Side-chain edits in a minibinder against a zinc-ribbon domain-containing protein

The target was a zinc-ribbon domain-containing protein from Anaerolineaceae.

Target sequence: MITHFCPHCWAEIPAKSVVCPHCGADLSGFEAETFEDKLLEALHHSLPERRIMAAQILGNIQSRRAVPLFEQILQSEEKDFFFLRAVLLSLAKINPPQCRLWLERAAQHPSILVSRFAQELLARLDRGQPLDEWERHLG

Starting binder sequence: RSEATERRVAREYSRGYTPEEVFEAARAALQAEDFERGEALMLFILNAMSDAGPEMRRRVRELLQQY

Predicted complex (target, then binder):
Amino acid sequence: MITHFCPHCWAEIPAKSVVCPHCGADLSGFEAETFEDKLLEALHHSLPERRIMAAQILGNIQSRRAVPLFEQILQSEEKDFFFLRAVLLSLAKINPPQCRLWLERAAQHPSILVSRFAQELLARLDRGQPLDEWERHLG
Amino acid sequence: RSEATERRVAREYSRGYTPEEVFEAARAALQAEDFERGEALMLFILNAMSDAGPEMRRRVRELLQQY
Repeated sequence: MITHFCPHCWAEIPAKSVVCPHCGADLSGFEAETFEDKLLEALHHSLPERRIMAAQILGNIQSRRAVPLFEQILQSEEKDFFFLRAVLLSLAKINPPQCRLWLERAAQHPSILVSRFAQELLARLDRGQPLDEWERHLG
Repeated sequence: RSEATERRVAREYSRGYTPEEVFEAARAALQAEDFERGEALMLFILNAMSDAGPEMRRRVRELLQQY
């Protein structure tokens, strides 16, 4: 079990932390599936910062369960650039078989910010370049 | 590429600027079609400026939706 995020406050924390340095929560009883469930639910949170954080964390923990939800978001009328950016980046980190299809569709997105980001993601994947340096915590 | 721009923006605006001043620089960059710089300035507001409150964060997201 590895967590780089507190399941109670979602702050980034050192791996193997037993007490969250930000909120003081006892992490000794950490259950990864319960945390993942909360993150998946938070993809529909009313606050954009929570949706973005949830998408980022789901990508970092390699949540395969997040993939169909990311696909639903990409098919929706979602317009928030930073949320779409987090979804696309996290989808690329998980790298499911359909990843390139979604990135290529996003490269044709009407938002120039989204399409430019998707084109750069495709270029990084083609060059084998790391994706970690683009992770941003927006909350 | 975008990481280099993000680092340059962070150095450029590390002290003495308000969120409003950085927002206006970002708006000007987007208007000039310098999308890489505009995005980096908006990320700087959201990630590095603790005095950027909920209203400024909303304004950043709304402006970006225009592009």

All structures and outcomes below were computed rather than measured, with each variant judged at its predicted interface.

1. The first trial made the edit Glu3Pro in binder helix 1, where glutamate formed a salt bridge with target Arg124, packed against and hydrogen-bonded to Trp134, and lay near the like-charged Glu133. The edit tended to leave predicted binding alone, so the starting design remained the parent sequence. Proline rested on target Glu133 and Trp134, and relief of charge repulsion may have offset the lost polar bonds.

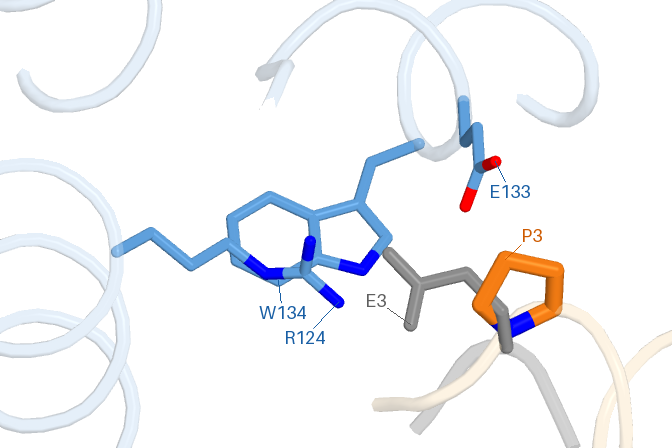
Glu3Pro is shown with the old side chain in gray, the new one in orange, and target Arg124, Glu133 and Trp134 in blue. Throughout, dashed lines are the polar contacts of just the one model drawn; only those that persist from model to model count as bonds in the text.

2. Phe35Ile replaced a helix 3 ring that lay against target Ile112, Leu113 and Arg116. What this variant did to predicted binding was reduce it greatly. No reliable bound arrangement emerged, suggesting that a shorter, branched side chain could not cover this patch, despite being hydrophobic.

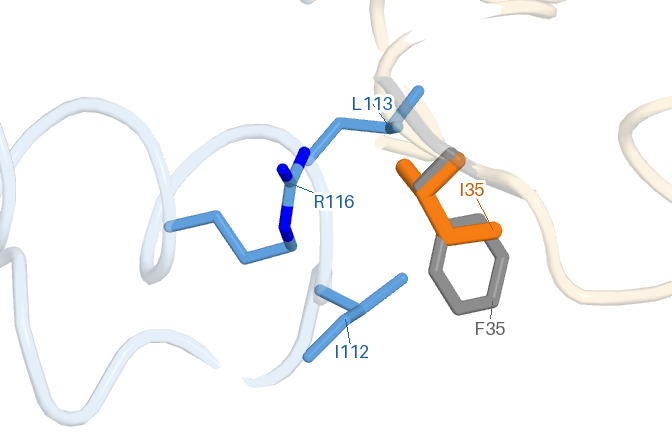
Phe35Ile is overlaid on the parent's pose beside target Ile112, Leu113 and Arg116.

3. Phe35Tyr added a hydroxyl to the same ring facing target Ile112, Leu113 and Arg116. Carrying it, the binder formed a stronger predicted interaction and became the parent sequence. Tyrosine kept the same partners, so the contacts did not explain the gain, although a polar tip may suit the nearby arginine.

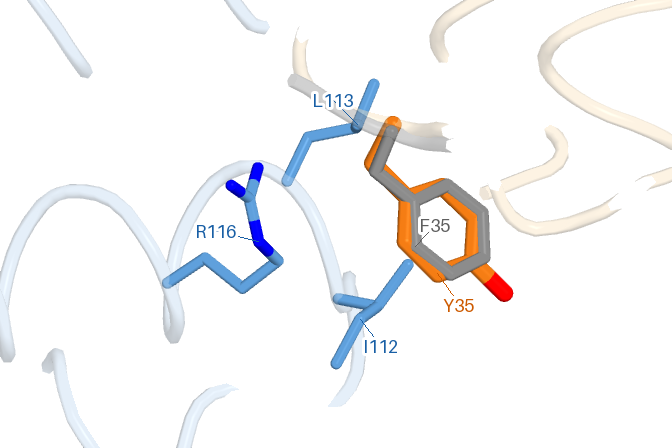
Phe35Tyr is shown with target Ile112, Leu113 and Arg116.

4. Glu3Tyr, Glu36Tyr and Leu43Ile came together. Binder Glu3 lay near target Glu133, while in helix 3 Glu36 grazed target Arg116 and Leu43 met target Phe82. The combination tended to worsen predicted binding. Tyr3 packed against target Glu133 and Trp134 and hydrogen-bonded to their backbone, while Tyr36 and Ile43 rested on their predecessors' partners. Binder Gln65 lost contact with target Lys79, but no single edit could be blamed.

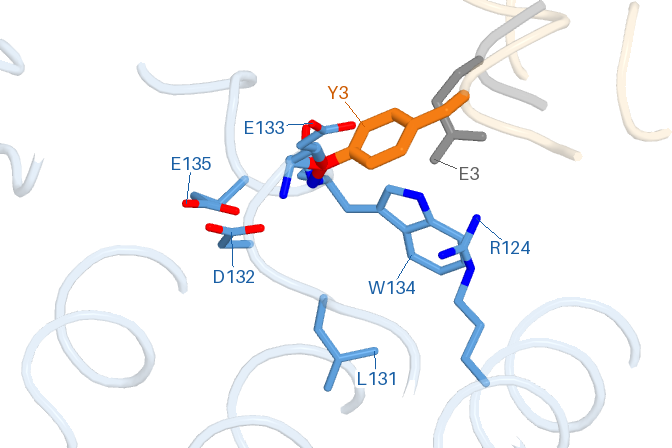
Glu3Tyr is shown with target Arg124 and the stretch from Leu131 to Glu135.

5. Arg1Ser changed the binder's first residue, which had no lasting contact with the target. Its effect on predicted binding was essentially nothing, and it was not kept. Serine also found no steady partner, which probably explained the indifference.

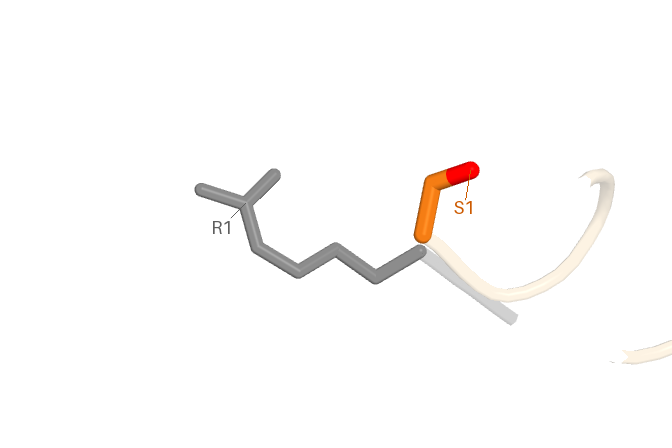
Arg1Ser is shown with no target residue near enough to draw.

6. Glu39Phe, Arg57His and Tyr67Glu were combined. Glu39 in helix 3 touched target Phe81, and Arg57 in helix 4 brushed target Glu49. The binder's terminal Tyr67 lay on target Leu113, with its backbone hydrogen-bonded to Ser111 and Ile112. With these edits, the predicted interaction was far weaker than that of the parent sequence. The binder could not be placed with confidence; putting a charge against target Leu113 was one possible cause among several.

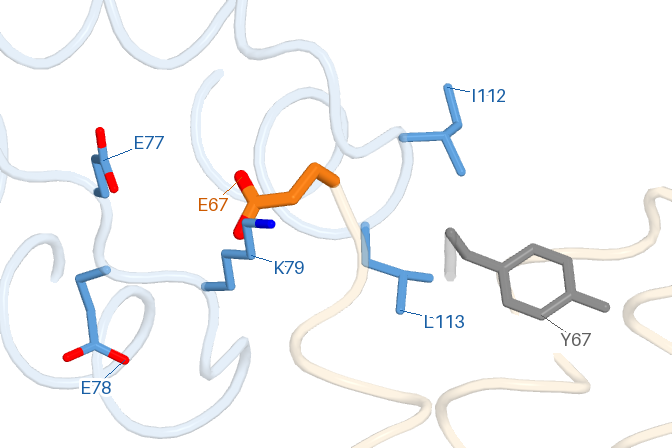
Tyr67Glu is overlaid on the parent's pose near target Lys79, Ile112 and Leu113.

7. Tyr35Val put a small, branched side chain where the ring met target Ile112, Leu113 and Arg116. The edit worsened predicted binding sharply. As with isoleucine, no dependable complex was obtained, which suggested that the patch needed the reach and flat face of a ring.

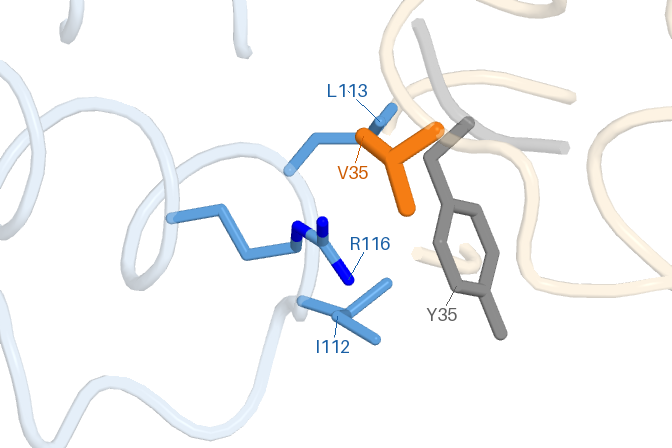
Tyr35Val is shown with target Ile112, Leu113 and Arg116.

8. Arg1Ser was paired with Glu36Asp; binder Arg1 had no steady partner, and Glu36 only skimmed target Arg116. What the pair did to predicted binding was improve it, and both edits entered the parent sequence. The Ser1 backbone hydrogen-bonded to target Arg136, while Asp36 still scarcely reached Arg116. Since Arg1Ser alone had been neutral, the gain probably required Asp36, though its own contacts offered no reason.

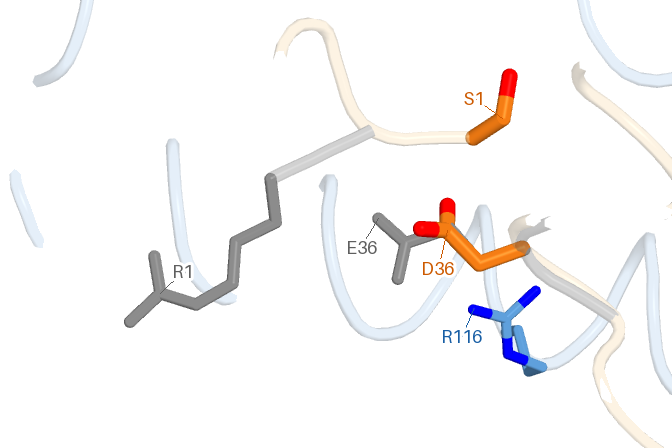
Arg1Ser and Glu36Asp are shown with target Arg116, the old binder overlaid on the new pose.

9. Leu64Phe enlarged a helix 4 residue nestled among target Phe81, Phe82 and Leu113. Carrying it, the binder formed a much weaker predicted interaction. The ring kept those neighbours, but binder Ser1 and Glu6 lost contacts with target Arg136, and binder Gln65 left target Lys79. The extra bulk may have shifted the binder in a site already well filled by leucine.

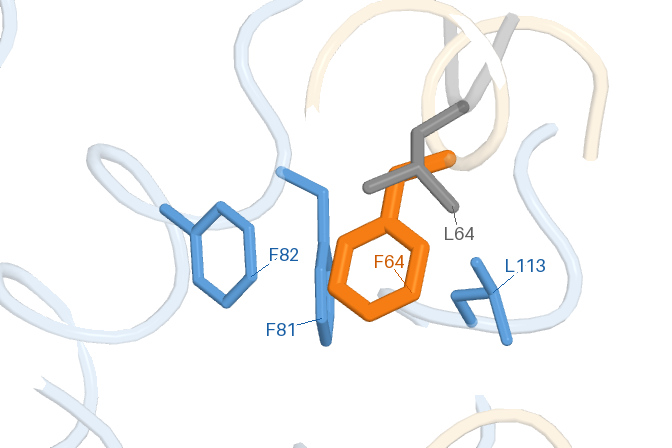
Leu64Phe is shown with target Phe81, Phe82 and Leu113.

10. Glu3Asp, Tyr35Ser and Glu39Gln were made at once. Glu3 lightly touched target Glu133 and Arg136, Tyr35 covered target Ile112, Leu113 and Arg116, and Glu39 met target Phe81 and formed a salt bridge with Arg85. The set worsened predicted binding severely, leaving no credible docked structure. Loss of the ring was a plausible cause, given trials 2 and 7, but neutralizing Glu39 or shortening Glu3 could have contributed.

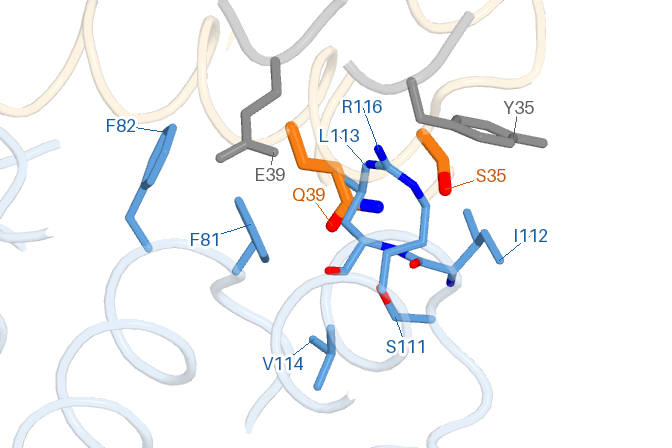
Glu39Gln and Tyr35Ser are overlaid on the parent's pose near target Phe81, Phe82, Ile112, Leu113 and Arg116.

11. Glu3Pro was tried again, now replacing a glutamate that only grazed target Glu133 and Arg136. What it did to predicted binding was improve it greatly, and the variant became the parent sequence. Proline packed against target Glu133 and Trp134. Binder Ser1 and Glu6 left target Arg136, the former for a backbone hydrogen bond to target Trp134 and the latter for a salt bridge with target Arg85. Proline suits the first turn of a helix, and the contrast with trial 1 may have arisen because glutamate now had no polar bonds to lose.

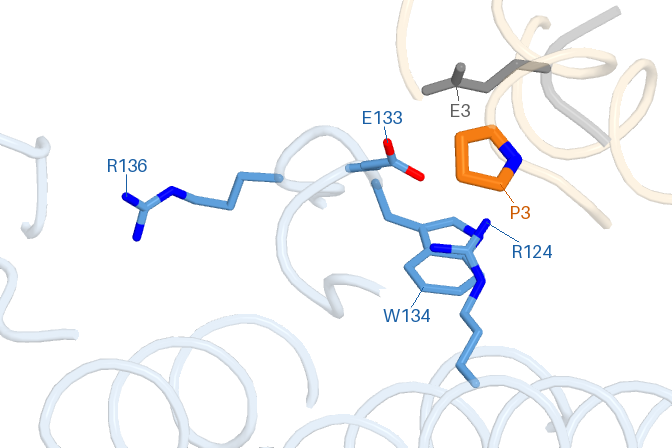
Glu3Pro is shown with target Arg124, Glu133, Trp134 and Arg136.

12. Pro3Arg exchanged the proline resting on target Glu133 and Trp134 for a long, positive side chain. With it, the binder formed a weaker predicted interaction than the parent sequence did. Arginine lay against target Glu133 and Arg136, and binder Glu6 lost its bridge to target Arg85. Repulsion from Arg136 and the loss of tryptophan packing probably both counted against it.

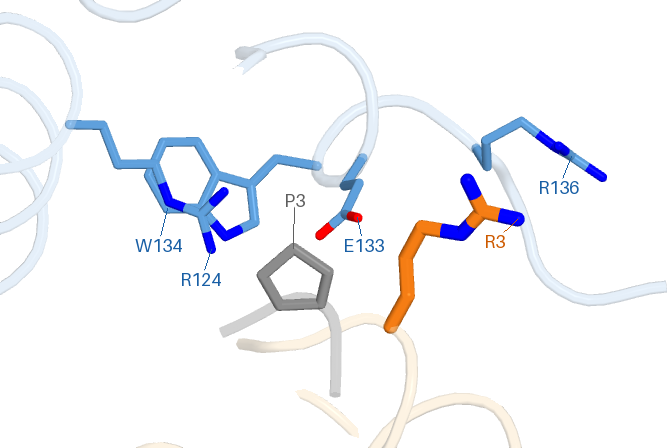
Pro3Arg is shown with target Arg124, Glu133, Trp134 and Arg136.

13. Asn47Tyr altered a helix 3 residue that touched target His137 and hydrogen-bonded to it and to the backbone of Leu138 and Gly139. The edit tended to worsen predicted binding. Tyrosine contacted only target Leu138, and its ring may have been too large to sit closely against this end of the target chain.

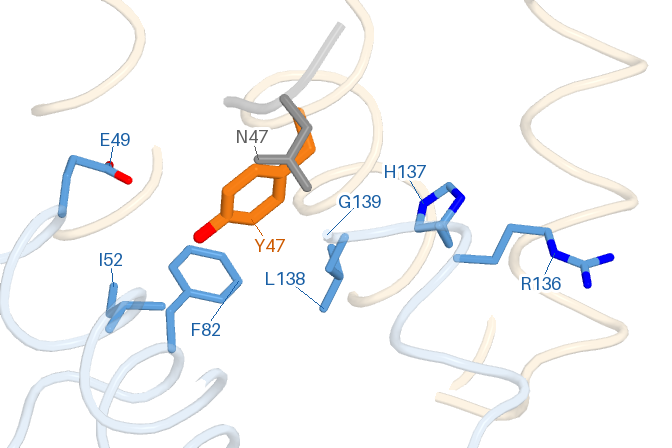
Asn47Tyr is shown with target residues including His137, Leu138 and Gly139.

14. Pro3Asp, Arg61His and Tyr67Ala were combined. Pro3 rested on target Glu133 and Trp134, and Tyr67 lay along target Ser111 to Leu113. Arg61 in helix 4 touched target Pro48 and formed salt bridges with Glu49 and Asp80. The effect on predicted binding was a large reduction, with no trustworthy placement of the binder. An acid near target Glu133 and the removal of the terminal ring were both suspects, but the edits could not be separated.

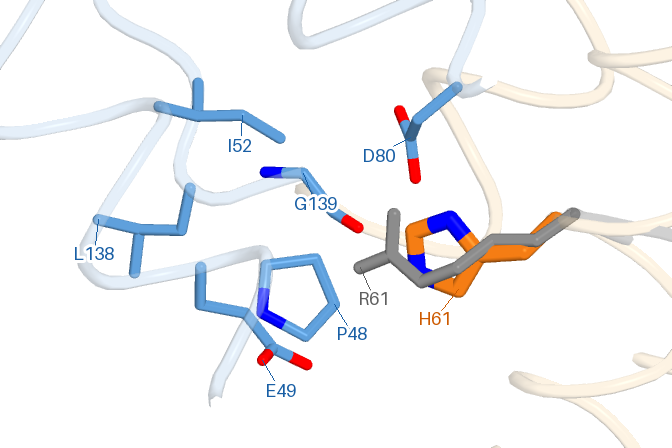
Arg61His is overlaid on the parent's pose near target Pro48, Glu49 and Asp80.

15. Leu46Ser and Arg61Thr shortened a helix 3 leucine touching target Phe82 and Gly139 and the arginine bridging target Glu49 and Asp80. Carrying both, the binder formed a predicted interaction that roughly matched that of the parent sequence, which was retained. Ser46 only brushed the leucine's partners, Thr61 scarcely reached target Asp80, and binder Val60 gained contact with target Phe82. The original contacts therefore seemed dispensable, perhaps partly compensated by Val60.

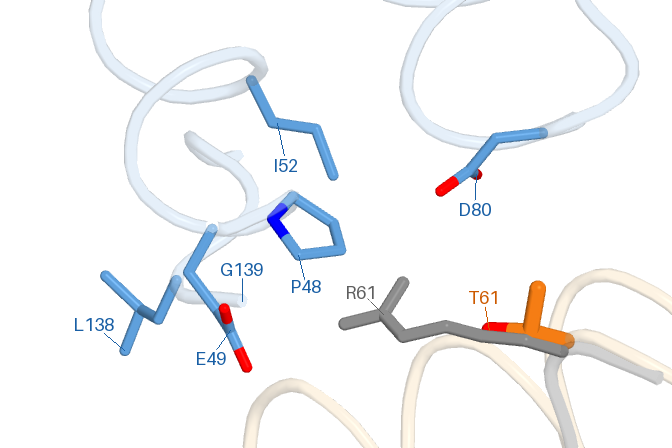
Arg61Thr is shown with target residues including Pro48, Glu49 and Asp80.

16. Asn47Val, Ala48Asn and Tyr67Phe came together. Asn47 hydrogen-bonded to target His137, Leu138 and Gly139, its helix neighbour Ala48 had no steady partner, and Tyr67 lay along target Ser111 to Leu113. The set tended to improve predicted binding, and all three edits entered the parent sequence. Val47 packed against target His137 and Leu138, while Asn48 stayed free. Phe67 kept the backbone bond to target Ile112 and the contact with Leu113, but lost the bond to Ser111. Compact nonpolar packing may have outweighed the lost hydrogen bonds, though no edit was tested alone.

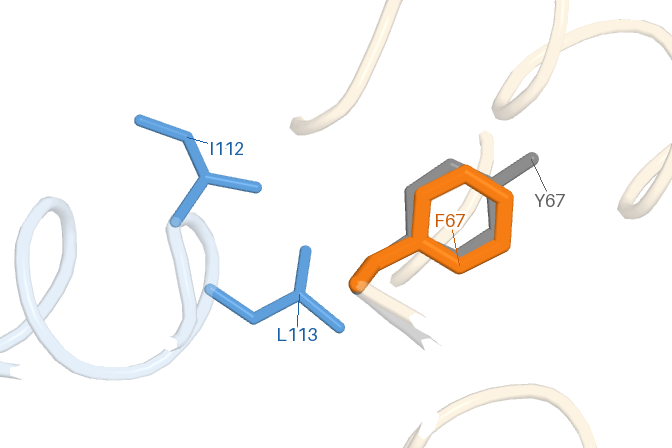
Tyr67Phe is shown with target Ile112 and Leu113.

17. Arg61Tyr replaced the arginine that touched target Pro48 and paired with Glu49 and Asp80. What it did to predicted binding was essentially nothing, so arginine stayed. Tyrosine spread across target Pro48, Glu49, Ile52 and Asp80, apparently trading salt bridges for packing of similar value.

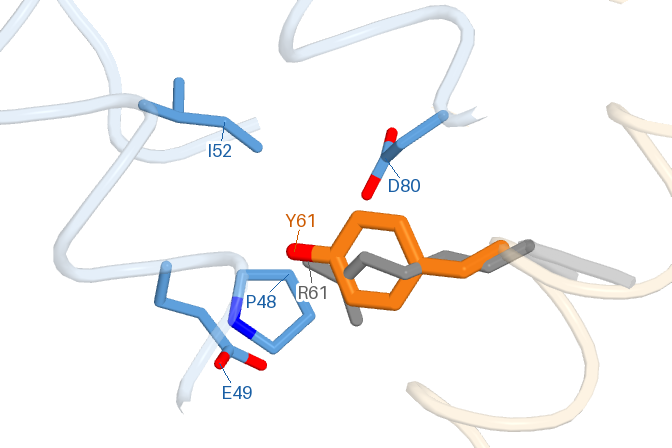
Arg61Tyr is shown with target Pro48, Glu49, Ile52 and Asp80.

18. Ser2Phe accompanied Arg61Tyr, changing a loop serine that grazed target Trp134 along with the same salt-bridging arginine. With both edits, the binder formed a far weaker predicted interaction. Phe2 lay against target Arg85, which lost its bridge to binder Glu6, and binder Ser1 lost its bond to target Trp134. Tyr61 touched only target Pro48 and Asp80. Because Arg61Tyr alone had been neutral, Phe2 was the likely cause, by itself or in combination.

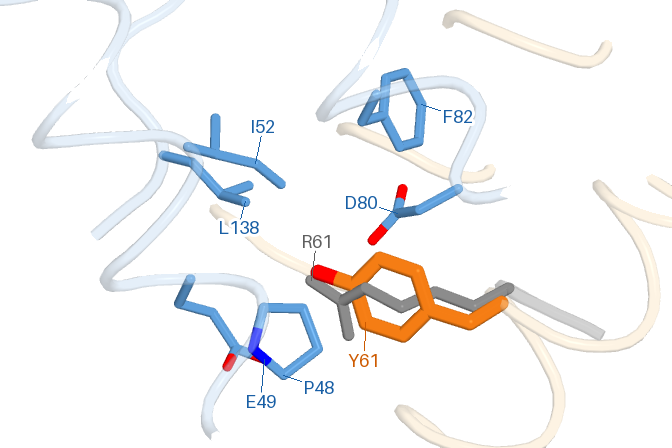
Arg61Tyr is shown with target Pro48, Glu49, Ile52, Asp80, Phe82 and Leu138.

19. Tyr35Asp and Val47Ser put small polar groups in place of the ring on target Ile112, Leu113 and Arg116 and the valine on target His137 and Leu138. The pair worsened predicted binding greatly, and no convincing complex formed. This fitted every other removal of the ring at position 35, although Ser47 may have shared the blame.

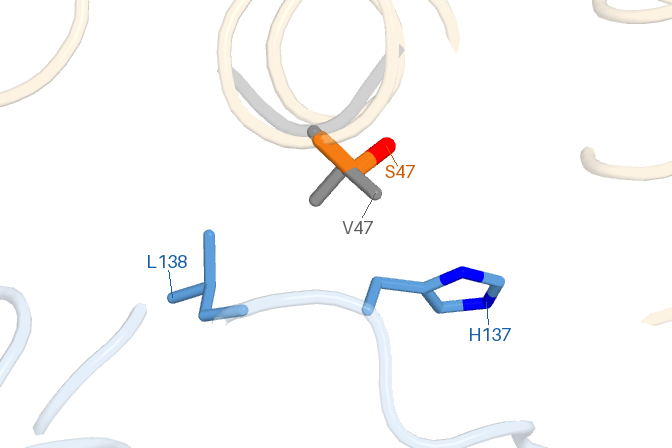
Val47Ser is overlaid on the parent's pose beside target His137 and Leu138.

The best design was that of trial 16, which carried Arg1Ser, Glu3Pro, Phe35Tyr, Glu36Asp, Asn47Val, Ala48Asn and Tyr67Phe and was predicted to bind far better than the start.

Final binder sequence: SSPATERRVAREYSRGYTPEEVFEAARAALQAEDYDRGEALMLFILVNMSDAGPEMRRRVRELLQQF

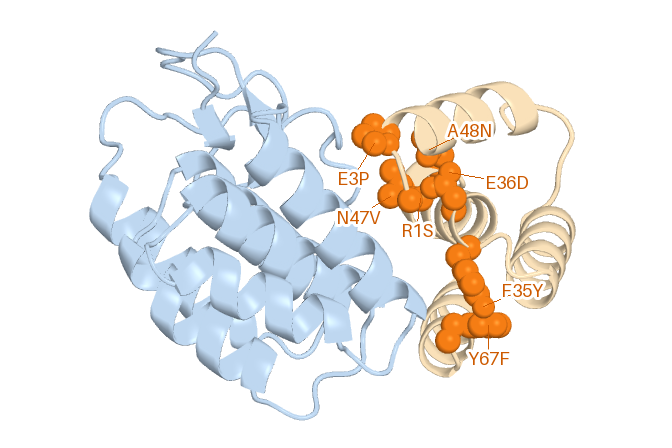
The final complex is shown with the target in pale blue, the binder in pale orange, and side chains that differ from the start as orange spheres.

The predictions favored a binder that covered the target's hydrophobic surface at Phe81, Phe82, Ile112 and Leu113 with side chains of fitting shape. This meant an aromatic ring at binder position 35, preferably tyrosine, and leucine rather than phenylalanine at 64. Binder Leu43, Glu39 (bridged to target Arg85) and an aromatic residue at 67 (backbone-bonded to target Ile112) completed this region, although none was varied alone.

At the edges, the predictions favored binder Pro3 against target Glu133 and Trp134 once Ser1, Tyr35 and Asp36 were present in the binder, and Val47 as part of a combined change. Binder positions 46 and 61 were more tolerant. The changes to avoid, according to the predictions, were loss of the ring at 35, added bulk at 64 and probably at 2, arginine at 3, and tyrosine at 47.